# Fitting a helical minibinder to an actinomycete N-acetyltransferase

The chemical problem at this site is that oily side chains, charged groups and loop backbone lie close together. Covering nonpolar surface can be favorable, but any polar group that loses its water along the way needs a new partner. The target is an N-acetyltransferase from Actinomycetes, possibly one domain of a larger protein, and the binder has 69 residues.

Target sequence: MIRLAAPADLSVLPDLERAAGEPFRAVGMAEIADDAPPSVEDLAAFQSAGRCWVFDDDGTIAAYVLAEEVDGFGHVEQVSLLPSHARRGVGRALIETVGEWAAARGFSGLTLTTFAEVPWNAPYYERLGFRVLAEDEQGPALREIRRAEIARGLDRWPRVAMVRFSRVFGAA

Starting binder: KSKEEYKAILKVAEKYDGIDHLDIIKKALKDLINGKIDEKEFFRILYAFSQKYPKEFKEVLELLKKKFG

Predicted complex (target, then binder):
Amino acid sequence: MIRLAAPADLSVLPDLERAAGEPFRAVGMAEIADDAPPSVEDLAAFQSAGRCWVFDDDGTIAAYVLAEEVDGFGHVEQVSLLPSHARRGVGRALIETVGEWAAARGFSGLTLTTFAEVPWNAPYYERLGFRVLAEDEQGPALREIRRAEIARGLDRWPRVAMVRFSRVFGAA
Amino acid sequence: KSKEEYKAILKVAEKYDGIDHLDIIKKALKDLINGKIDEKEFFRILYAFSQKYPKEFKEVLELLKKKFG
């Protein structure tokens, strides 16, 4: 079941994020697998604002998603799943939940940033209807996010910003 | 979306003149329908519009929601 995170859910999310990052080690991205997860305090800001959702599998929190408004879009800040729940449609369901949240607020669609060549990153989002958004097309807040990511060294591996418009313009 | 769905959107947009700069989206839709641009270029134009004219784009989305949604 996908639901808004309760405060009590937040303490398990850092370990979930570490587990969700472990597959990066197998593709030569150990630095990403070892990256520090968000703190409970960082997560609490999203939770208290109603911008954190969890997948609750009969009492086990197996996935989560964070969102914020960026340039009039719902920006998927983080989506992470336990490896045991990968390939079961949970990631898609979380993205669609953020899509509903964005539509209810009148946002134009969704954006995100991700690794271009990691199979469960940009190629996965392309199958969900996202398209690459070139740097010269990006709005100011999205550019700032990209600049911060570059400053953190994330562009050591190819990264892209992506966009999916509201269904009223008919991307599937 | 199918070509027919884009034609329906264009028909709604052509009847409405209460949104500034809407001609940009109308032209993009016509070009898409006529094969002058593909969906990648069409969505690039929509994104640029959404950044330059955010109020107007929100009005377009609300209009289309009321008509189709």
């Amino acid at each position: 079941m996908i639901r808004l995170a309760a405060p009590a859910d937040l303490s398990v999310l850092p370990d979930l994020e570490r587990a969700a990052g472990e597959p990066f080690r197998a593709v030569g991205m150990a630095e990403i697998a070892d990256d520090a997860p968000p703190s409970v305090e960082d997560l609490a800001a999203f939770q208290s604002a109603g911008r954190c959702w969890v997948f609750d599998d009969d009492g086990t929190i197996a996935a989560y998603v964070l969102a914020e408004e960026v340039d009039g879009f719902g920006h998927v800040e983080q989506v992470s799943l336990l490896p045991s729940h990968a390939r079961r449609g949970v990631g898609r369901a979380l993205i669609e939940t953020v899509g509903e949240w964005a539509a209810a607020r009148g946002f134009s669609g969704l954006t995100l940033t991700t690794f271009a060549e990691v199979p469960w990153n940009a190629p996965y989002y392309e199958r969900l209807g996202f398209r690459v958004l070139a740097e010269d097309e990006q709005g100011p807040a999205l550019r700032e996010i990209r600049r911060a990511e570059i400053a953190r060294g994330l562009d050591r591996w190819p990264r892209v910003a992506m966009v999916r418009f509201s269904r009223v313009f008919g991307a599937a | 979306k199918s070509k027919e769905e884009y034609k329906a959107i264009l028909k709604v947009a052509e009847k409405y003149d209460g949104i500034d700069h809407l001609d940009i989206i109308k032209k993009a839709l016509k070009d898409l329908i006529n094969g002058k641009i593909d969906e990648k270029e069409f969505f690039r134009i929509l994104y640029a519009f959404s950044q330059k004219y955010p109020k107007e784009f929100k009005e377009v989305l609300e209009l289309l929601k009321k008509k189709f949604g």

All structures and verdicts here come from computation, with no measured affinity behind them. Each design is compared with the parent, meaning the best design so far. Replacements are always in the binder, and residues numbered above 69 belong to the target. The starting binder has no reliably predicted pose.

## Design 1

Methionine in place of Ile9, in helix 1, leaves predicted binding about the same. A flexible nonpolar side chain replaces a branched one, but neither version docks convincingly, so there are no contacts to compare. Ile9 stays.

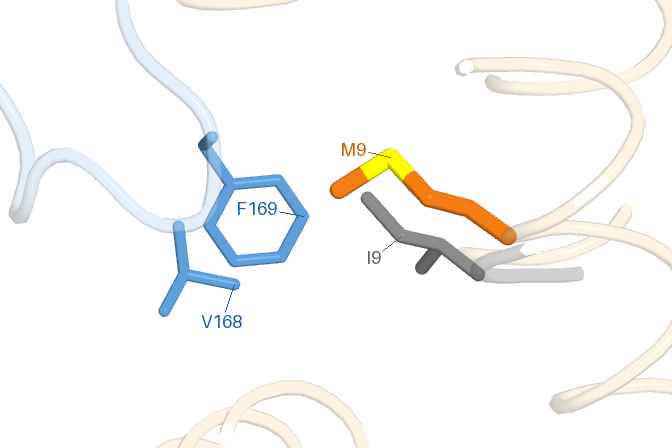
Methionine in place of Ile9 near target Val168 and Phe169, with the old side chain gray, the new one orange and target residues blue. The close-ups each come from a single predicted structure, whose polar contacts are dashed; a bond that most other predictions lack is treated as absent in the text.

## Design 2

Aspartate in place of Arg44, in helix 3, is expected to hurt. The replacement shortens the side chain and reverses its charge. With the binding position uncertain both before and after, the contacts offer no explanation. Arg44 is kept.

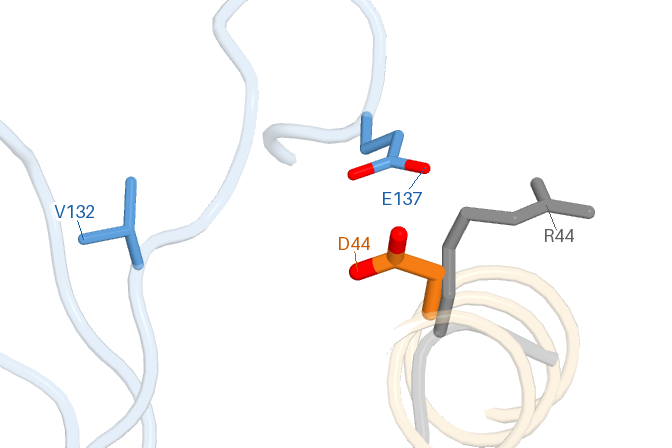
Aspartate in place of Arg44, with target Val132 and Glu137.

## Design 3

With aspartate in place of Lys40, also in helix 3, predicted binding is much stronger. The binder now has a well-defined pose, in which Asp40 forms a salt bridge with target Arg131. Lysine would bring positive charge toward that arginine, so swapping repulsion for attraction plausibly helps the helix settle. This design becomes the parent.

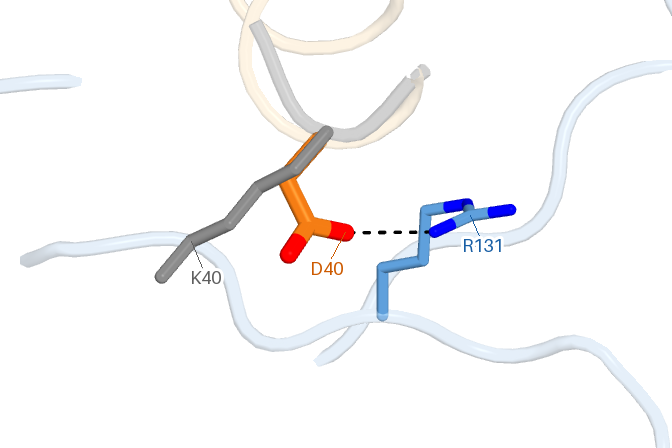
Aspartate in place of Lys40, with target Arg131.

## Design 4

Methionine in place of Phe57, in helix 4, outperforms the parent in silico. Both side chains rest against target Ser108, Phe165 and Phe169, while binder Lys1 loses its contact with Val168. The contacts alone don't explain the gain, though a flexible chain may fit between the target's rings more easily than another rigid ring. Met57 is carried forward.

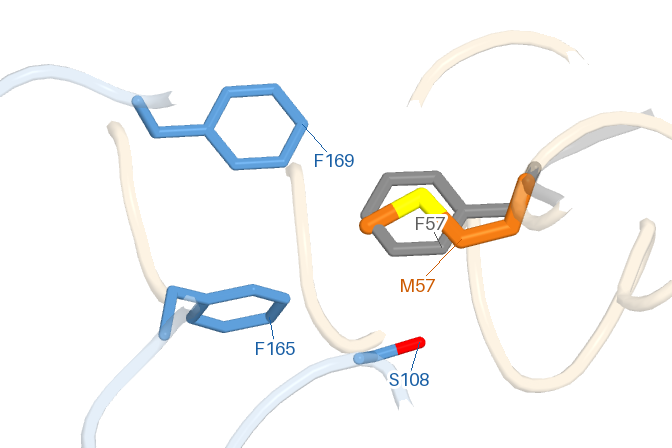
Methionine in place of Phe57, with target Ser108, Phe165 and Phe169.

## Design 5

Tyrosine in place of Phe43, in helix 3, is about level with the parent by the score. The ring still lies against target Arg131 and Phe165, and tyrosine adds a hydrogen bond to the Phe169 backbone. That bond may only repay the cost of taking the hydroxyl out of water. Phe43 stays.

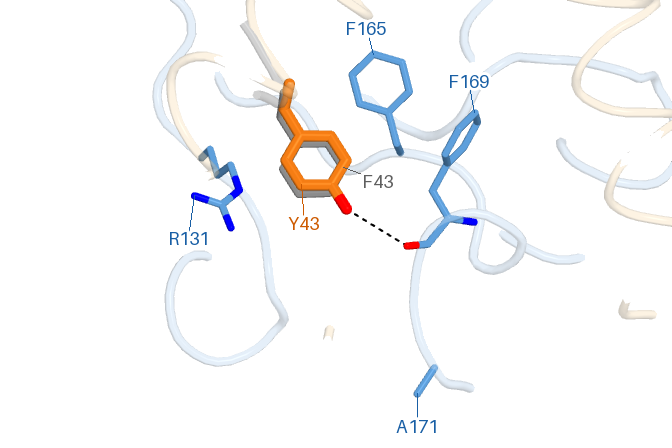
Tyrosine in place of Phe43, with target Arg131, Phe165, Phe169 and Ala171.

## Design 6

Phenylalanine in place of Leu46, together with isoleucine in place of Tyr47, is expected to give a much weaker binder. In the parent, these helix 3 neighbors cover a broad area. Leu46 touches target Phe165 and Phe169, while Tyr47 meets Phe73, Leu133, Glu137, Gln138 and Phe165 and hydrogen-bonds to the Gly139 backbone.

The variant has no dependable pose. Crowding at 46 or lost reach at 47 could be responsible, and neither replacement is kept.

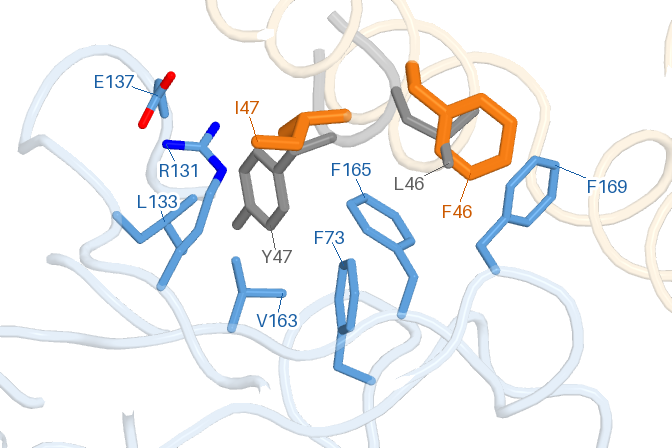
Phenylalanine in place of Leu46 and isoleucine in place of Tyr47, with target residues including Phe73, Leu133, Phe165 and Phe169.

## Design 7

Leucine in place of Tyr47 and valine in place of Leu61 underperform badly in silico. Leu47 keeps much of the tyrosine's packing but loses target Gln138 and the Gly139 hydrogen bond. In helix 4, Val61 still touches Phe169 and trades Ser108 for Gly106.

Elsewhere, binder Glu39 loses its salt bridge to Arg131, Arg44 loses its packing against Glu137, and Gln51 shifts its hydrogen bond from the backbone of Asp71 to that of Glu137. The interface seems to rearrange around the smaller side chains, though the blame can't be divided. The parent stands.

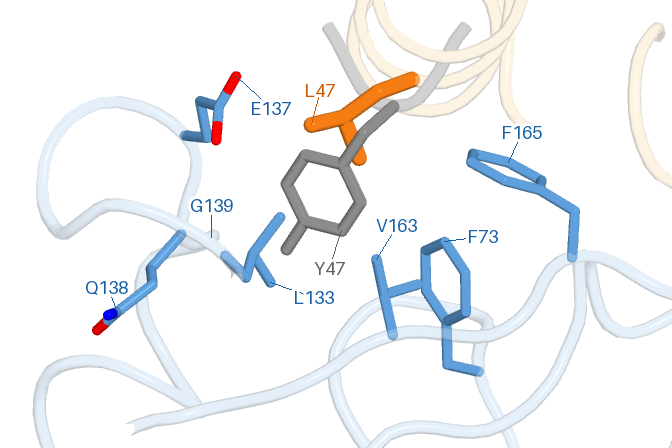
Leucine in place of Tyr47, with target Phe73, Leu133, Glu137, Gly139 and Phe165 among the residues drawn.

## Design 8

For lysine in place of Leu61, predicted binding is far weaker. Lysine keeps the leucine's contacts with target Ser108 and Phe169, and also lies against Gly106 and Phe107, hydrogen-bonding to their backbones. A likely reading is that these bonds cannot pay for partly burying a charge beside Phe169, so extra contacts need not mean a better fit. Leu61 stays.

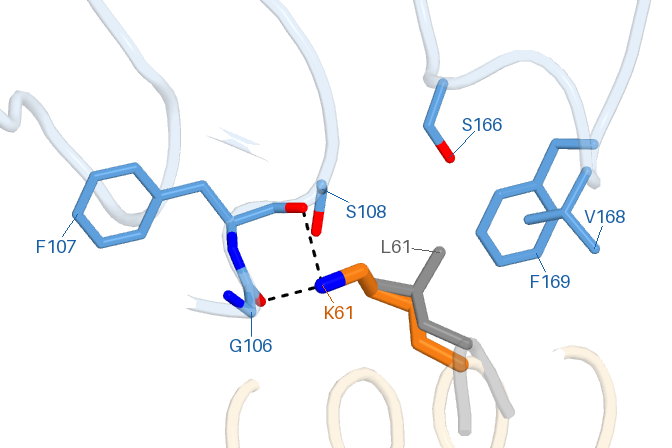
Lysine in place of Leu61, with target residues including Gly106, Phe107, Ser108 and Phe169.

## Design 9

Combining glutamate in place of Ile9 with tryptophan in place of Glu39 is expected to hurt severely. The parent's Ile9 leans on target Phe169, and its Glu39, in helix 3, pairs with Arg131. The variant puts a charge at the nonpolar contact and removes one from the salt bridge, and it no longer docks reliably. Either could be the cause, and both are dropped.

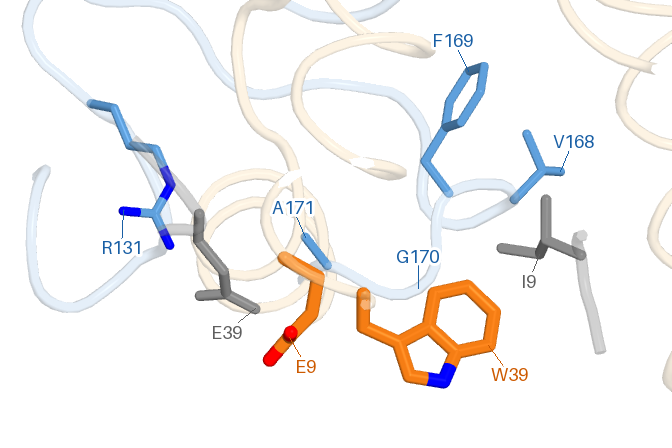
Glutamate in place of Ile9 and tryptophan in place of Glu39, laid onto the parent's pose near target Arg131 and Phe169.

## Design 10

Isoleucine in place of Leu46 is far inferior by the score. It still touches target Phe165 and Phe169, and binder Phe42 and Phe43 even gain contacts with Phe169 and Gly170, respectively. The contacts don't account for the drop. Isoleucine branches closer to the backbone, which may fit this space poorly or suit the helix less well. Leu46 is retained.

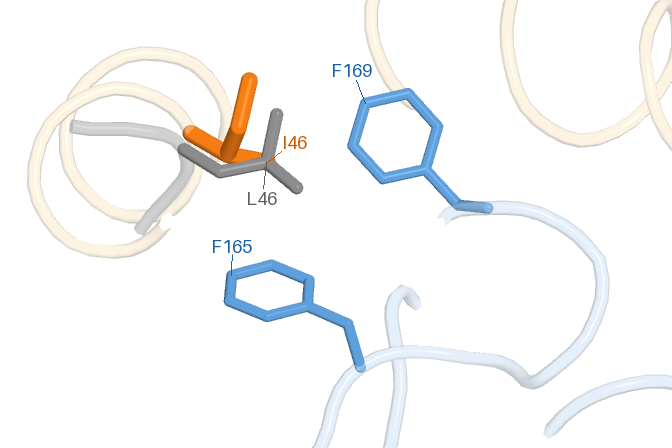
Isoleucine in place of Leu46, with target Phe165 and Phe169.

## Design 11

With histidine in place of Tyr47, the design is expected to be a much weaker binder. No trustworthy pose remains. Histidine is aromatic but smaller and more polar, so it probably cannot both cover target Phe73, Leu133 and Phe165 and reach the Gly139 backbone. This time the loss traces to position 47 alone, and tyrosine stays.

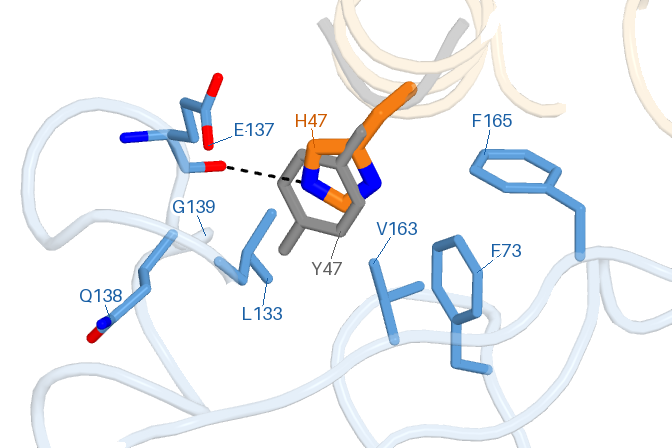
Histidine in place of Tyr47, with target residues including Phe73, Leu133, Gly139 and Phe165.

## Design 12

Tyrosine in place of Phe42 and leucine in place of Val60 are together superior by the score. In helix 3, Phe42 has no consistent target contact, whereas Tyr42 hydrogen-bonds to the backbone of target Phe169. In helix 4, Leu60 touches Phe169 as valine does, perhaps more snugly.

Binder Tyr6 gains a contact with Gly170 as Lys1 loses one, Leu61 moves from Ser108 to Gly106, and Lys65 bonds to the Ala103 backbone. Neither replacement can take the credit alone, and both enter the new parent.

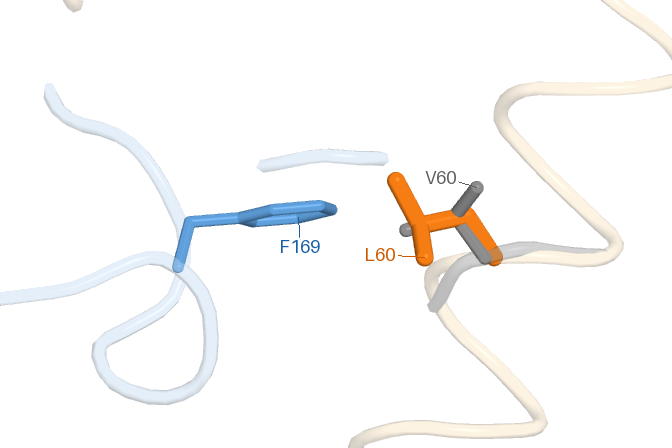
Leucine in place of Val60, with target Phe169.

## Design 13

Glutamate in place of Tyr47 plus leucine in place of Met57 makes predicted binding much weaker. Glu47 loses target Phe73, Gln138 and the Gly139 hydrogen bond, and although it reaches Val163, it brings a negative charge close to Glu137. Leu57 keeps Phe169 but loses Ser108 and Phe165.

The binder's Glu39 salt bridge and Gln51 hydrogen bond also disappear. Repulsion and thinner packing are both plausible causes, and the parent is unchanged.

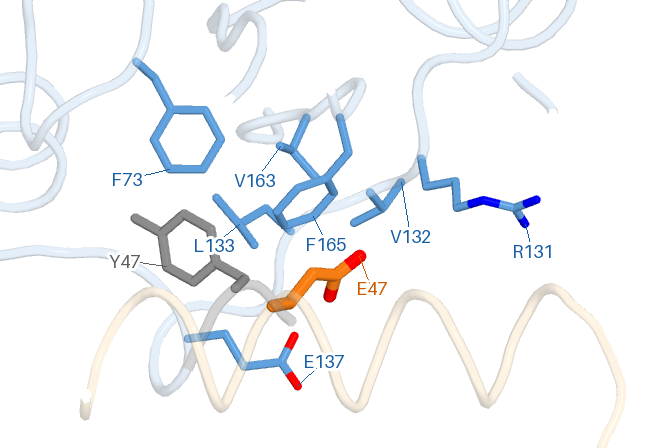
Glutamate in place of Tyr47, with target residues including Phe73, Leu133, Glu137 and Phe165.

## Design 14

Glycine in place of Tyr6, in helix 1, underperforms in silico. Tyrosine lies against target Gly170 and hydrogen-bonds to the Ala171 backbone, while glycine makes no lasting contact. Binder Glu5 picks up a bond to Ala171, apparently too little to make up for the missing ring, and glycine may also loosen the helix. Tyr6 stays.

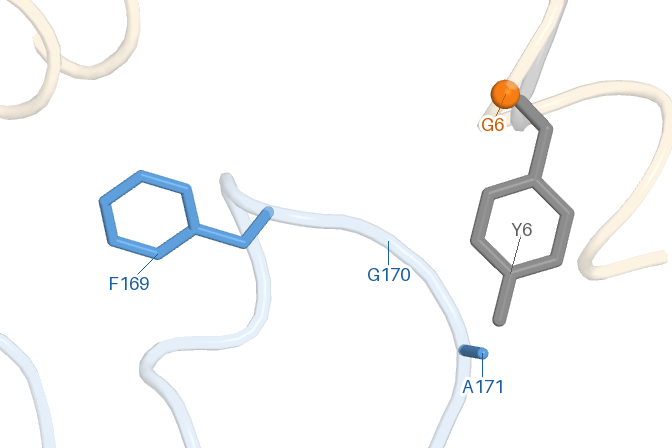
Glycine in place of Tyr6, with target Phe169, Gly170 and Ala171.

## Design 15

Arginine in place of Ser50, in helix 3, is expected to hurt a great deal. Serine sits against target Phe73, but arginine finds no stable partner, and the Glu39 salt bridge to Arg131 is lost. The long, charged side chain probably does not fit and displaces the helix. Ser50 is kept.

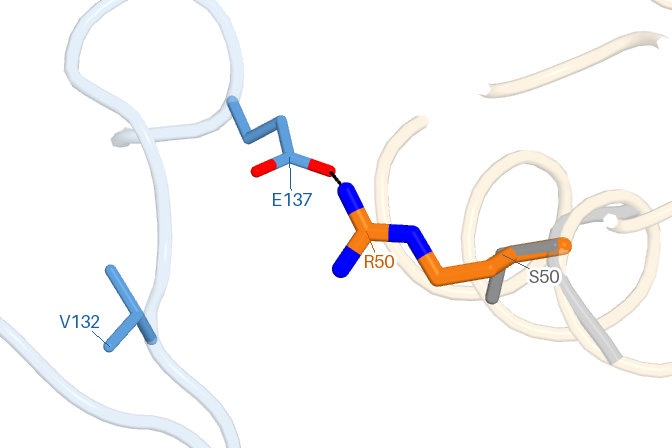
Arginine in place of Ser50, with the parent laid onto the new pose near target Val132 and Glu137.

## Design 16

Predicted binding is weaker with alanine in place of Leu64, in helix 4. Leucine spans target Val168 and Phe169, whereas alanine reaches only Val168. Leaving part of the Phe169 ring uncovered is the simplest explanation. Leu64 remains.

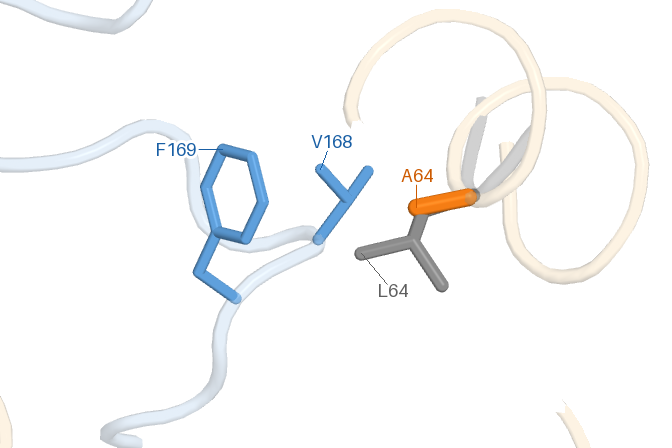
Alanine in place of Leu64, with target Val168 and Phe169.

## Design 17

Leucine in place of Phe43, paired with isoleucine in place of Leu64, is markedly inferior by the score. Leu43 keeps target Phe165 but loses Arg131, whose salt bridge with binder Glu39 also goes. Ile64 retains both Val168 and Phe169. An aromatic ring at 43 may help hold the arginine in position, but a poorer fit at 64 can't be excluded. Neither is adopted.

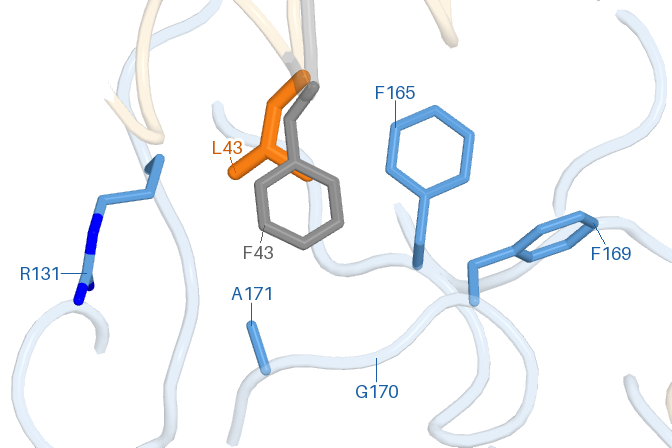
Leucine in place of Phe43, with target residues including Arg131, Phe165 and Phe169.

## Design 18

Tryptophan in place of Ile9 and leucine in place of Gln51 are expected to make a far weaker binder. Despite its size, Trp9 only grazes target Phe169. In helix 3, Leu51 lies against Asp71 and Gly139 but cannot supply the glutamine's hydrogen bond to the Asp71 backbone. Poor ring fit, an unpartnered backbone group or both may be responsible. The parent stands.

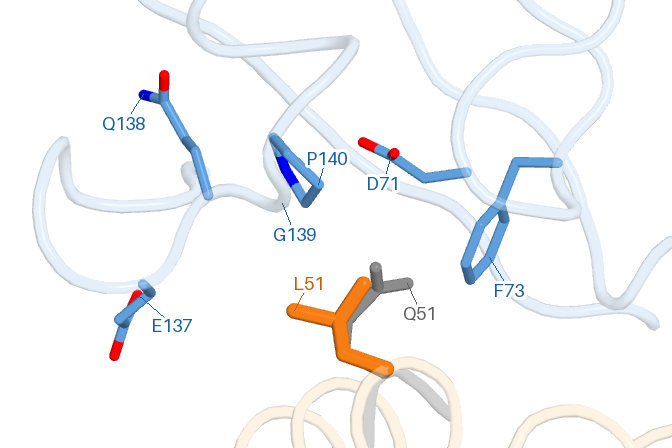
Leucine in place of Gln51, with target residues including Asp71, Phe73 and Gly139.

## The overall best design

Design 12 comes out on top, with a confidently modelled interface and far stronger predicted binding than the start. It carries aspartate in place of Lys40, tyrosine in place of Phe42, methionine in place of Phe57 and leucine in place of Val60.

Final binder: KSKEEYKAILKVAEKYDGIDHLDIIKKALKDLINGKIDEDEYFRILYAFSQKYPKEMKELLELLKKKFG

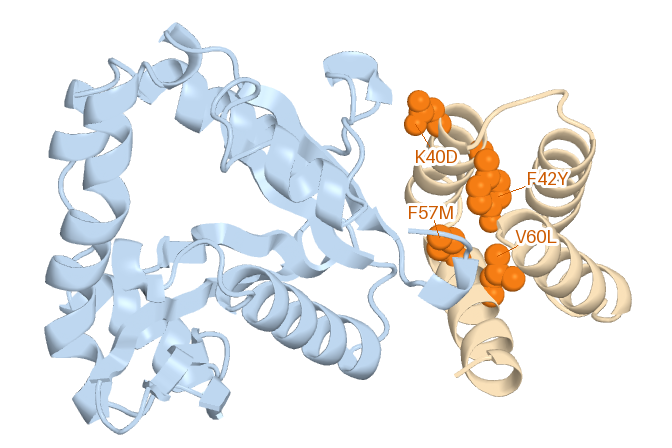
The final complex, with the target pale blue, the binder pale orange and side chains that differ from the start as orange spheres.

## What this target wants from a binder

The predictions favor well-shaped nonpolar side chains around target Phe165, Val168 and Phe169, supplied by binder Ile9, Leu46, Met57, Leu60, Leu61 and Leu64. Leucine is preferred to isoleucine at 46, and methionine to phenylalanine at 57.

They also favor complementary charges. Binder Asp40 and Glu39 pair with target Arg131, which an aromatic ring at 43 packs against, and Arg44 pairs with Glu137 in the final model.

Tyr47 appears central, combining broad packing with a hydrogen bond to the target's Gly139 backbone, and every design that replaces it fares far worse. Binder Tyr6, Tyr42, Gln51 and Lys65 add further bonds to the target's backbone, while position 50 seems best kept small beside Phe73.

The predictions argue against lysine at 40 or 61, aspartate at 44, arginine at 50, and trimming Tyr6 or Leu64. An added hydrogen bond is no guarantee of stronger predicted binding, especially when it brings a charge into the nonpolar patch.